# Side-chain substitutions in an antibody Fv against a prophage protein

The site on this Caudoviricetes prophage protein poses a mixed chemical problem. Exposed aromatic rings lie among many carboxylates and a few lysines, so a binder must cover nonpolar surface while leaving the charged groups either paired or solvated.

Target sequence: MTFKIKDLNGFMSTVFGADDLLEYFPELNTTGVELIEEDGFYYIAKNGKPVSDSCFFSEEEMEYLEKVEV

Starting Fv: VH: EVQLVESGGGLVQPGGSLRLSCAASGYTFSLIRIHWVRQAPGKGLEWVGMIRLSTGSTRFNPNFKDRFTISADTSKNTAYLQMNSLRAEDTAVYYCATLFYPPRGRDYWGQGTLVTVSS VL: DIQMTQSPSSLSASVGDRVTITCKSSQSLDFEDYNIHRLAWYQQKPGKAPKLLIYWGSRLQSGVPSRFSGSGSGTDFTLTISSLQPEDFATYYCQQDEDFIYTFGQGTKVEIK

In silico complex, binder last:
């Protein structure tokens, strides 16, 4: 599913590495990114494949993201 | 800051068993996965496997899956490497590590613990 | 399973030299759309644990001197030291991380002439 930032101030103040995440994946703040869940973590993905095992969100951090409806 | 400390290395006879420990402390986000990496004297790095501390799920280098297991005690933030049917070629320094990259982390390594398999 | 091959296995060089180390993988390490390569470079000095230098093929880890750079794509990757310093005497490893499986290259030992 595709998710984007719904609370930019909360995201920037709480999510570790938020600046770098936005630099690498600017669509987080625009059209959204695909996320896939593995073992309680949500990985940035493309076509169901994780981009990197270091590009993910915790379940608590998902609070700052919202699903992009089609 | 994350700190990783290996222990349990030593001298063991061929065919024997040994359990290594990796005690982790500090920033918990980087500790979601602990890796074991070994290095035989004068040789390169060899990935053994990893464990996700929260769930106990593992990934292995196929070369080790039949003789080695990885487990964890989440209450102690500790990962274990159980090594069975040890051979002379298992003589190595065993590191535990986090192998994360920016943006969400970085690599942290322990000091290593020496395992010597010899008569 | 992805095999990683480094070249050369060892080299001797002088302070100030440009040093180039290559790494080949048996499969592409590219990730489409993000200019991310699943390839890292590590430095290890004698008696010490390794440390990360380069991640995602070309990104420099914090605190690593700018004389280190990574380049390449697909199956062919290069670590370059633009002006070798005495503290760069070490062994260098490439490493891939496709699908949460990790493979190191066999290493390249850099010796001072």

All structures and binding outcomes here are computational predictions, not measurements. Binder residues carry HC (heavy chain) or LC (light chain), and unprefixed residues belong to the target. Numbering is sequential along each chain. Each candidate is built from the working design, the best so far, and compared with it.

## 1. LC D99P

LC D99, in CDR-L3, only grazes K49. Replacing it with proline makes predicted binding no different. The ring settles against P50 and S52, but this added contact appears to be worth little, and the substitution is not kept.

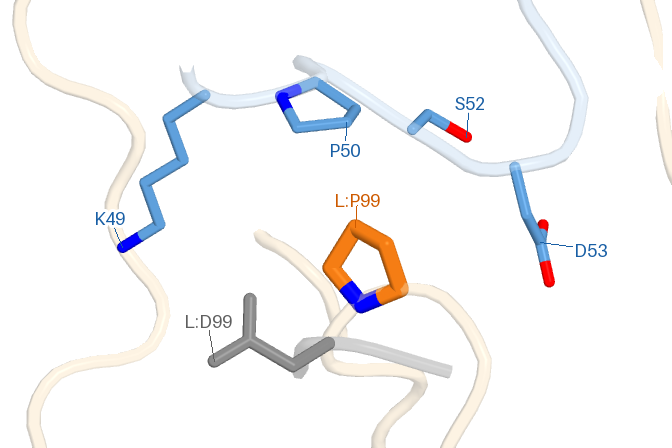
LC D99P, with the old side chain in gray, the new one in orange and target K49, P50, S52 and D53 in blue. In every panel, a dashed line is a polar contact in that particular model; the text counts only contacts that most of the models share.

## 2. HC R52L/R59Y and LC Y34K

In CDR-H2, HC R52 forms a salt bridge with D39, lies against F41 and hydrogen-bonds to Y43, while HC R59 pairs with E38. LC Y34, in CDR-L1, contacts F25 and V51 and hydrogen-bonds to E27. The combined change seems to do nothing for predicted binding and is set aside.

HC L52 touches only D39, HC Y59 hydrogen-bonds to E38, and LC K34 pairs with E27 while reaching F25 and the Y24 backbone. The new polar interactions may offset the lost ones.

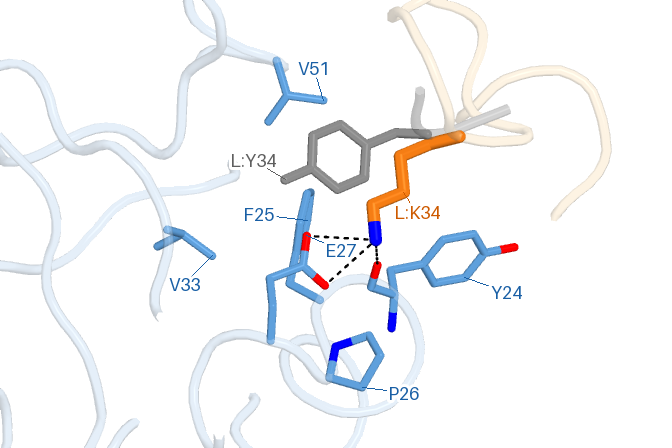
LC Y34K among target Y24, F25, E27 and V51.

## 3. HC L31Y/R33K and LC D99N

In CDR-H1, HC L31 has no persistent target contact, whereas HC R33 pairs with D53 and hydrogen-bonds to its backbone and to Y43. LC D99 skims K49. On a first assessment, these substitutions seem to help predicted binding, and the candidate becomes the working design.

HC Y31 lies against F41 and F56, HC K33 keeps the D53 salt bridge without the hydrogen bonds, and LC N99 remains peripheral. The new aromatic packing is a plausible source of the gain, although no substitution is tested separately.

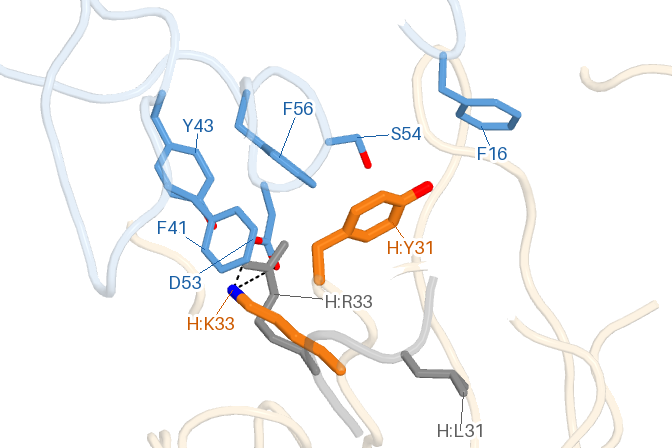
HC L31Y/R33K with target F41, Y43, D53 and F56.

## 4. HC S57D

HC S57, in CDR-H2, now makes only marginal contact with D39. With aspartate here, the Fv is predicted to bind worse, so serine stays. The new carboxylate presses against D39, and HC T55 loses its hydrogen bond to that residue. Repulsion between like charges is the likely cause.

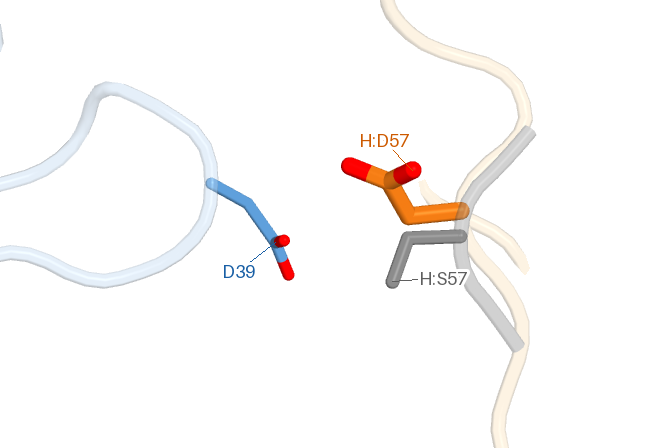
HC S57D beside target D39.

## 5. HC Y31L/S57N and LC Y55Q

HC Y31 covers F41 and F56, HC S57 brushes D39, and the framework residue LC Y55 hydrogen-bonds to Y24. In predicted binding, the working design holds a large advantage over this candidate and is retained.

HC L31 reaches F56 but not F41, and LC Q55 gives up Y24 for faint contact with S52 and S54. HC N57 hydrogen-bonds to D39 as HC T55 stops doing so. Poorer engagement of the target's aromatic residues may explain the loss, but it cannot be assigned to one position.

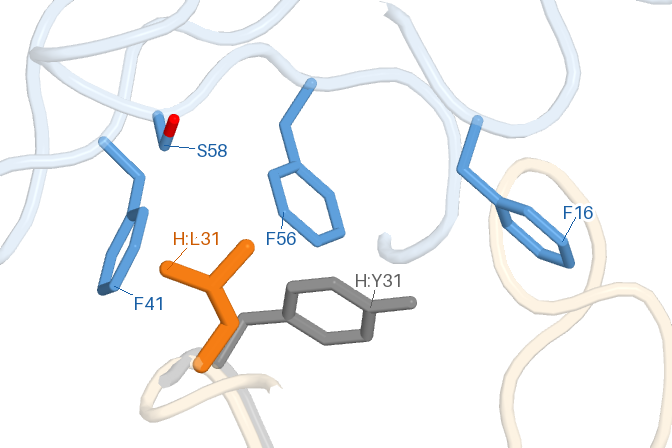
HC Y31L with target F16, F41, F56 and S58.

## 6. LC E98Y

LC E98, in CDR-L3, rests against K49 and forms a salt bridge with it. Tyrosine makes predicted binding stronger and enters the working design.

LC Y98 still contacts K49, and LC R38 no longer sits close to that lysine's like charge. An exposed salt bridge often yields little because water competes for both partners, so a ring against the lysine may serve better.

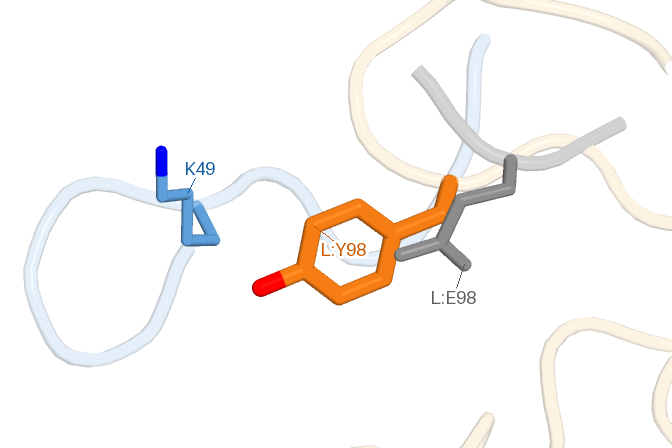
LC E98Y beside target K49.

## 7. HC Y101T

HC Y101, in CDR-H3, lies over S52 and S54 and hydrogen-bonds to S54 through its own backbone. The change to threonine seems to hurt predicted binding and is dropped. HC T101 keeps the backbone bond and adds a side-chain bond to S54, but loses S52. In this setting, the added bond apparently does not repay the lost ring packing.

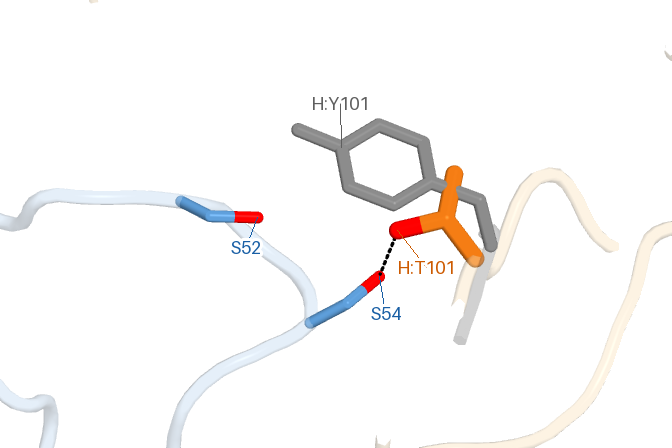
HC Y101T with target S52 and S54.

## 8. HC R52I/S57F/Y101N

HC R52 engages D39, F41 and Y43, HC S57 rests on D39, and HC Y101 covers S52 and S54. Taken together, the substitutions seem to hurt predicted binding severely, and none is kept.

HC I52 retains only F41, HC F57 sets a nonpolar ring against D39, and HC N101 scarcely reaches S54, losing the backbone bond. Covering a carboxylate while removing its partner is probably costly, and the looser CDR-H3 contact may add to the penalty.

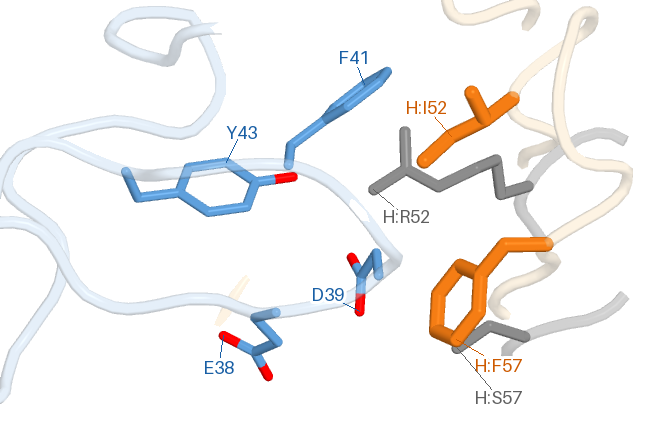
HC R52I/S57F with target E38, D39, F41 and Y43.

## 9. HC Y101T and LC S58D/D97N

HC Y101 contacts S52 and S54, LC S58 in CDR-L2 has no lasting target contact, and LC D97 in CDR-L3 grazes S52. The substituted Fv is predicted to bind no differently, and the working design stands.

HC T101 bonds to S54 as in candidate 7, LC D58 stays off the target, and LC N97 only skims V51. The LC substitutions may compensate for the threonine, but the contacts do not show how.

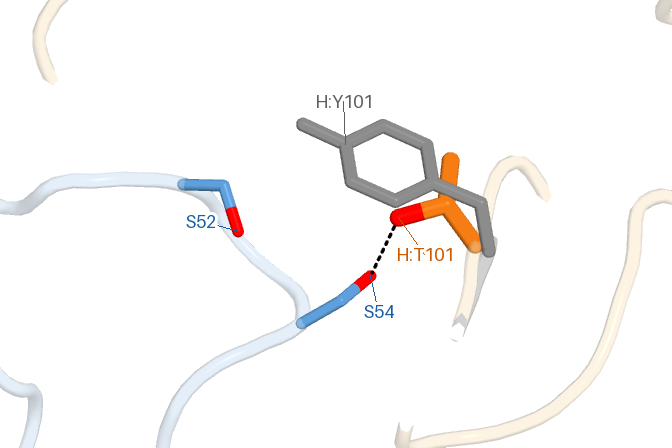
HC Y101T in this candidate, beside target S52 and S54.

## 10. HC I32L

HC I32, in CDR-H1, touches F41 and F56 in the starting Fv but has no stable contact in the working design. Leucine against isoleucine is a tie in predicted binding, so isoleucine remains. HC L32 also stays clear of the target, which probably explains the tolerance.

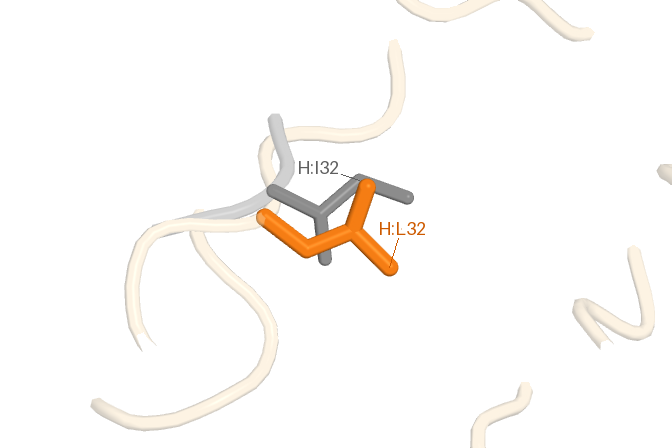
HC I32L, with no target residue near enough to draw.

## 11. LC F100Y

LC F100, in CDR-L3, nestles among E38, Y43, P50 and D53. Tyrosine makes predicted binding much weaker and is rejected. LC Y100 keeps P50 and D53 but loses E38 and Y43. Because the only addition is a hydroxyl, the result suggests a snug site that cannot accommodate or satisfy that polar group.

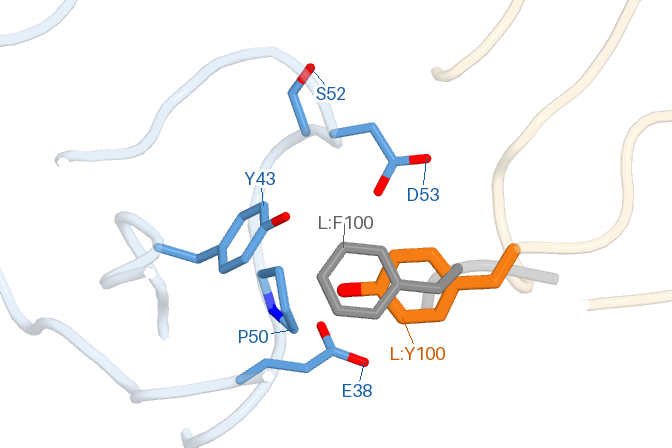
LC F100Y among target E38, Y43, P50 and D53.

## 12. LC E32P

LC E32, in CDR-L1, hydrogen-bonds to N47. The change to proline seems to do nothing for modelled binding and is not adopted. LC P32 leans on K46 instead, so the hydrogen bond is probably either minor or balanced by the new packing.

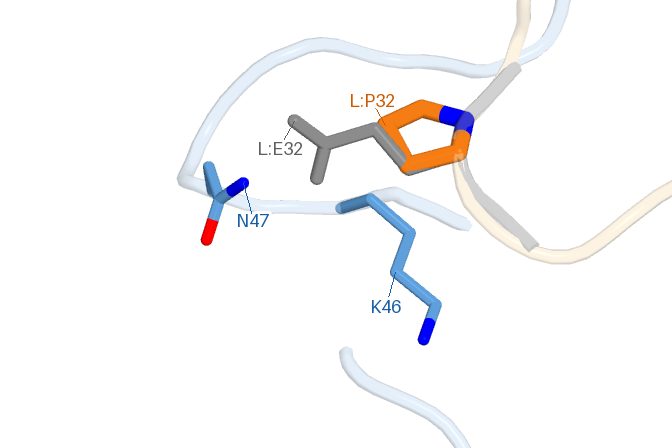
LC E32P with target K46 and N47.

## 13. LC R38N/D97N/I101T

LC R38, in CDR-L1, hydrogen-bonds to the backbone of P50 and V51. In CDR-L3, LC D97 brushes S52 and LC I101 makes no regular contact. The set appears neutral for predicted binding and is not carried forward.

LC N38 keeps the V51 bond, and LC T101 stays out of contact. LC N97 hydrogen-bonds to D53 while HC K33 loses its salt bridge there, an exchange of partners that may roughly cancel.

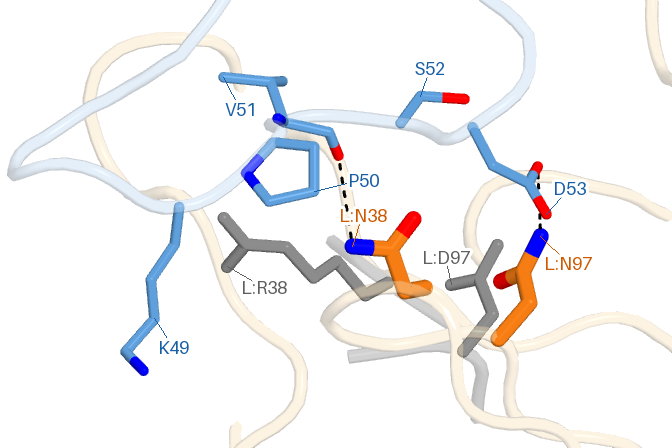
LC R38N/D97N along the target segment from K49 to D53.

## 14. HC T28G/I32L and LC D97N

Neither HC T28 nor HC I32, both in CDR-H1, holds a target contact, and LC D97 lies at the edge of S52. With these substitutions the Fv is expected to bind about as well as before, so the working design is unchanged. The new HC residues remain off the target and LC N97 still only grazes S52, consistent with an undisturbed interface.

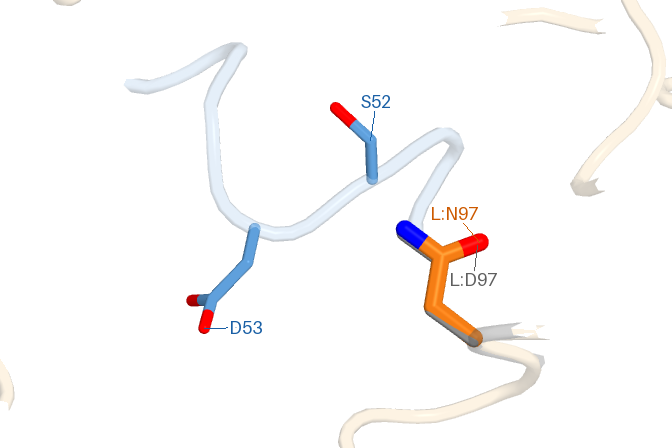
LC D97N near target S52 and D53.

## 15. HC R52K/R59V and LC Y34I

HC R52 links D39, F41 and Y43, and HC R59 pairs with E38. LC Y34 contacts F25 and K46 and hydrogen-bonds to E27. The predicted comparison strongly favors the working design, which is kept.

HC K52 preserves the D39 salt bridge and F41 contact but not the Y43 bond. HC V59 leaves the target, and LC I34 retains only K46. Candidate 2 alters the same positions in an earlier background without penalty and keeps polar partners for E38 and E27, which suggests that abandoning these carboxylates contributes here.

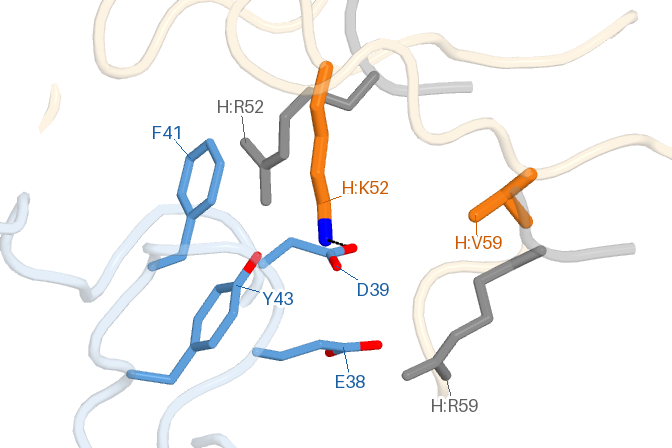
HC R52K/R59V with target E38, D39, F41 and Y43.

## 16. HC K33Y

HC K33 lies against D53 in a salt bridge. Tyrosine makes predicted binding far weaker, so lysine stays. HC Y33 loses D53 and only brushes D39 and Y43. The lost charge pair probably matters, but candidate 13 tolerates that loss when D53 gains another partner, so the lack of a replacement or the ring's bulk may also count.

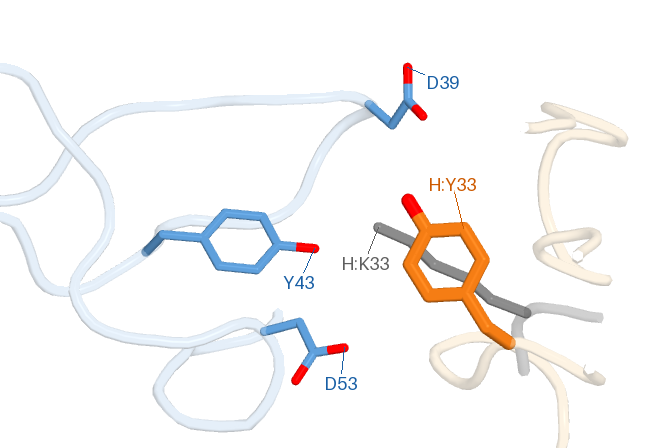
HC K33Y with target D39, Y43 and D53.

## Final design and target preferences

The best design is candidate 6, which carries HC L31Y/R33K and LC D99N from candidate 3 together with LC E98Y. It is predicted to bind far better than the starting Fv, with a confidently modelled interface.

Final Fv: VH: EVQLVESGGGLVQPGGSLRLSCAASGYTFSYIKIHWVRQAPGKGLEWVGMIRLSTGSTRFNPNFKDRFTISADTSKNTAYLQMNSLRAEDTAVYYCATLFYPPRGRDYWGQGTLVTVSS VL: DIQMTQSPSSLSASVGDRVTITCKSSQSLDFEDYNIHRLAWYQQKPGKAPKLLIYWGSRLQSGVPSRFSGSGSGTDFTLTISSLQPEDFATYYCQQDYNFIYTFGQGTKVEIK

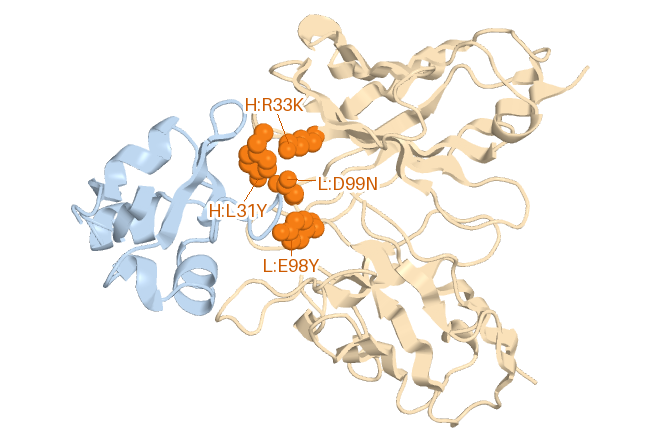
The final complex, with the target in pale blue, the binder in pale orange and the side chains that differ from the start as orange spheres.

The predictions favor aromatic side chains at several positions. Single substitutions support phenylalanine at LC 100, tyrosine at LC 98 against K49 and, depending on context, tyrosine at HC 101 over S52 and S54. Tyrosine at HC 31, against F41 and F56, is supported only in combinations. LC F31, LC W56 and HC R104 also make broad modelled contacts but are never varied.

Around this packing, the predictions favor cationic or hydrogen-bonding partners for the target's carboxylates: HC K33 for D53, HC R52 for D39, HC R59 for E38 and LC Y34 for E27. They disfavor an acid at HC 57, tyrosine at HC 33 or LC 100, and combined substitutions that leave those carboxylates facing nonpolar side chains without compensation. Positions away from the target, such as HC 28 and HC 32, show no predicted gain from the substitutions tried.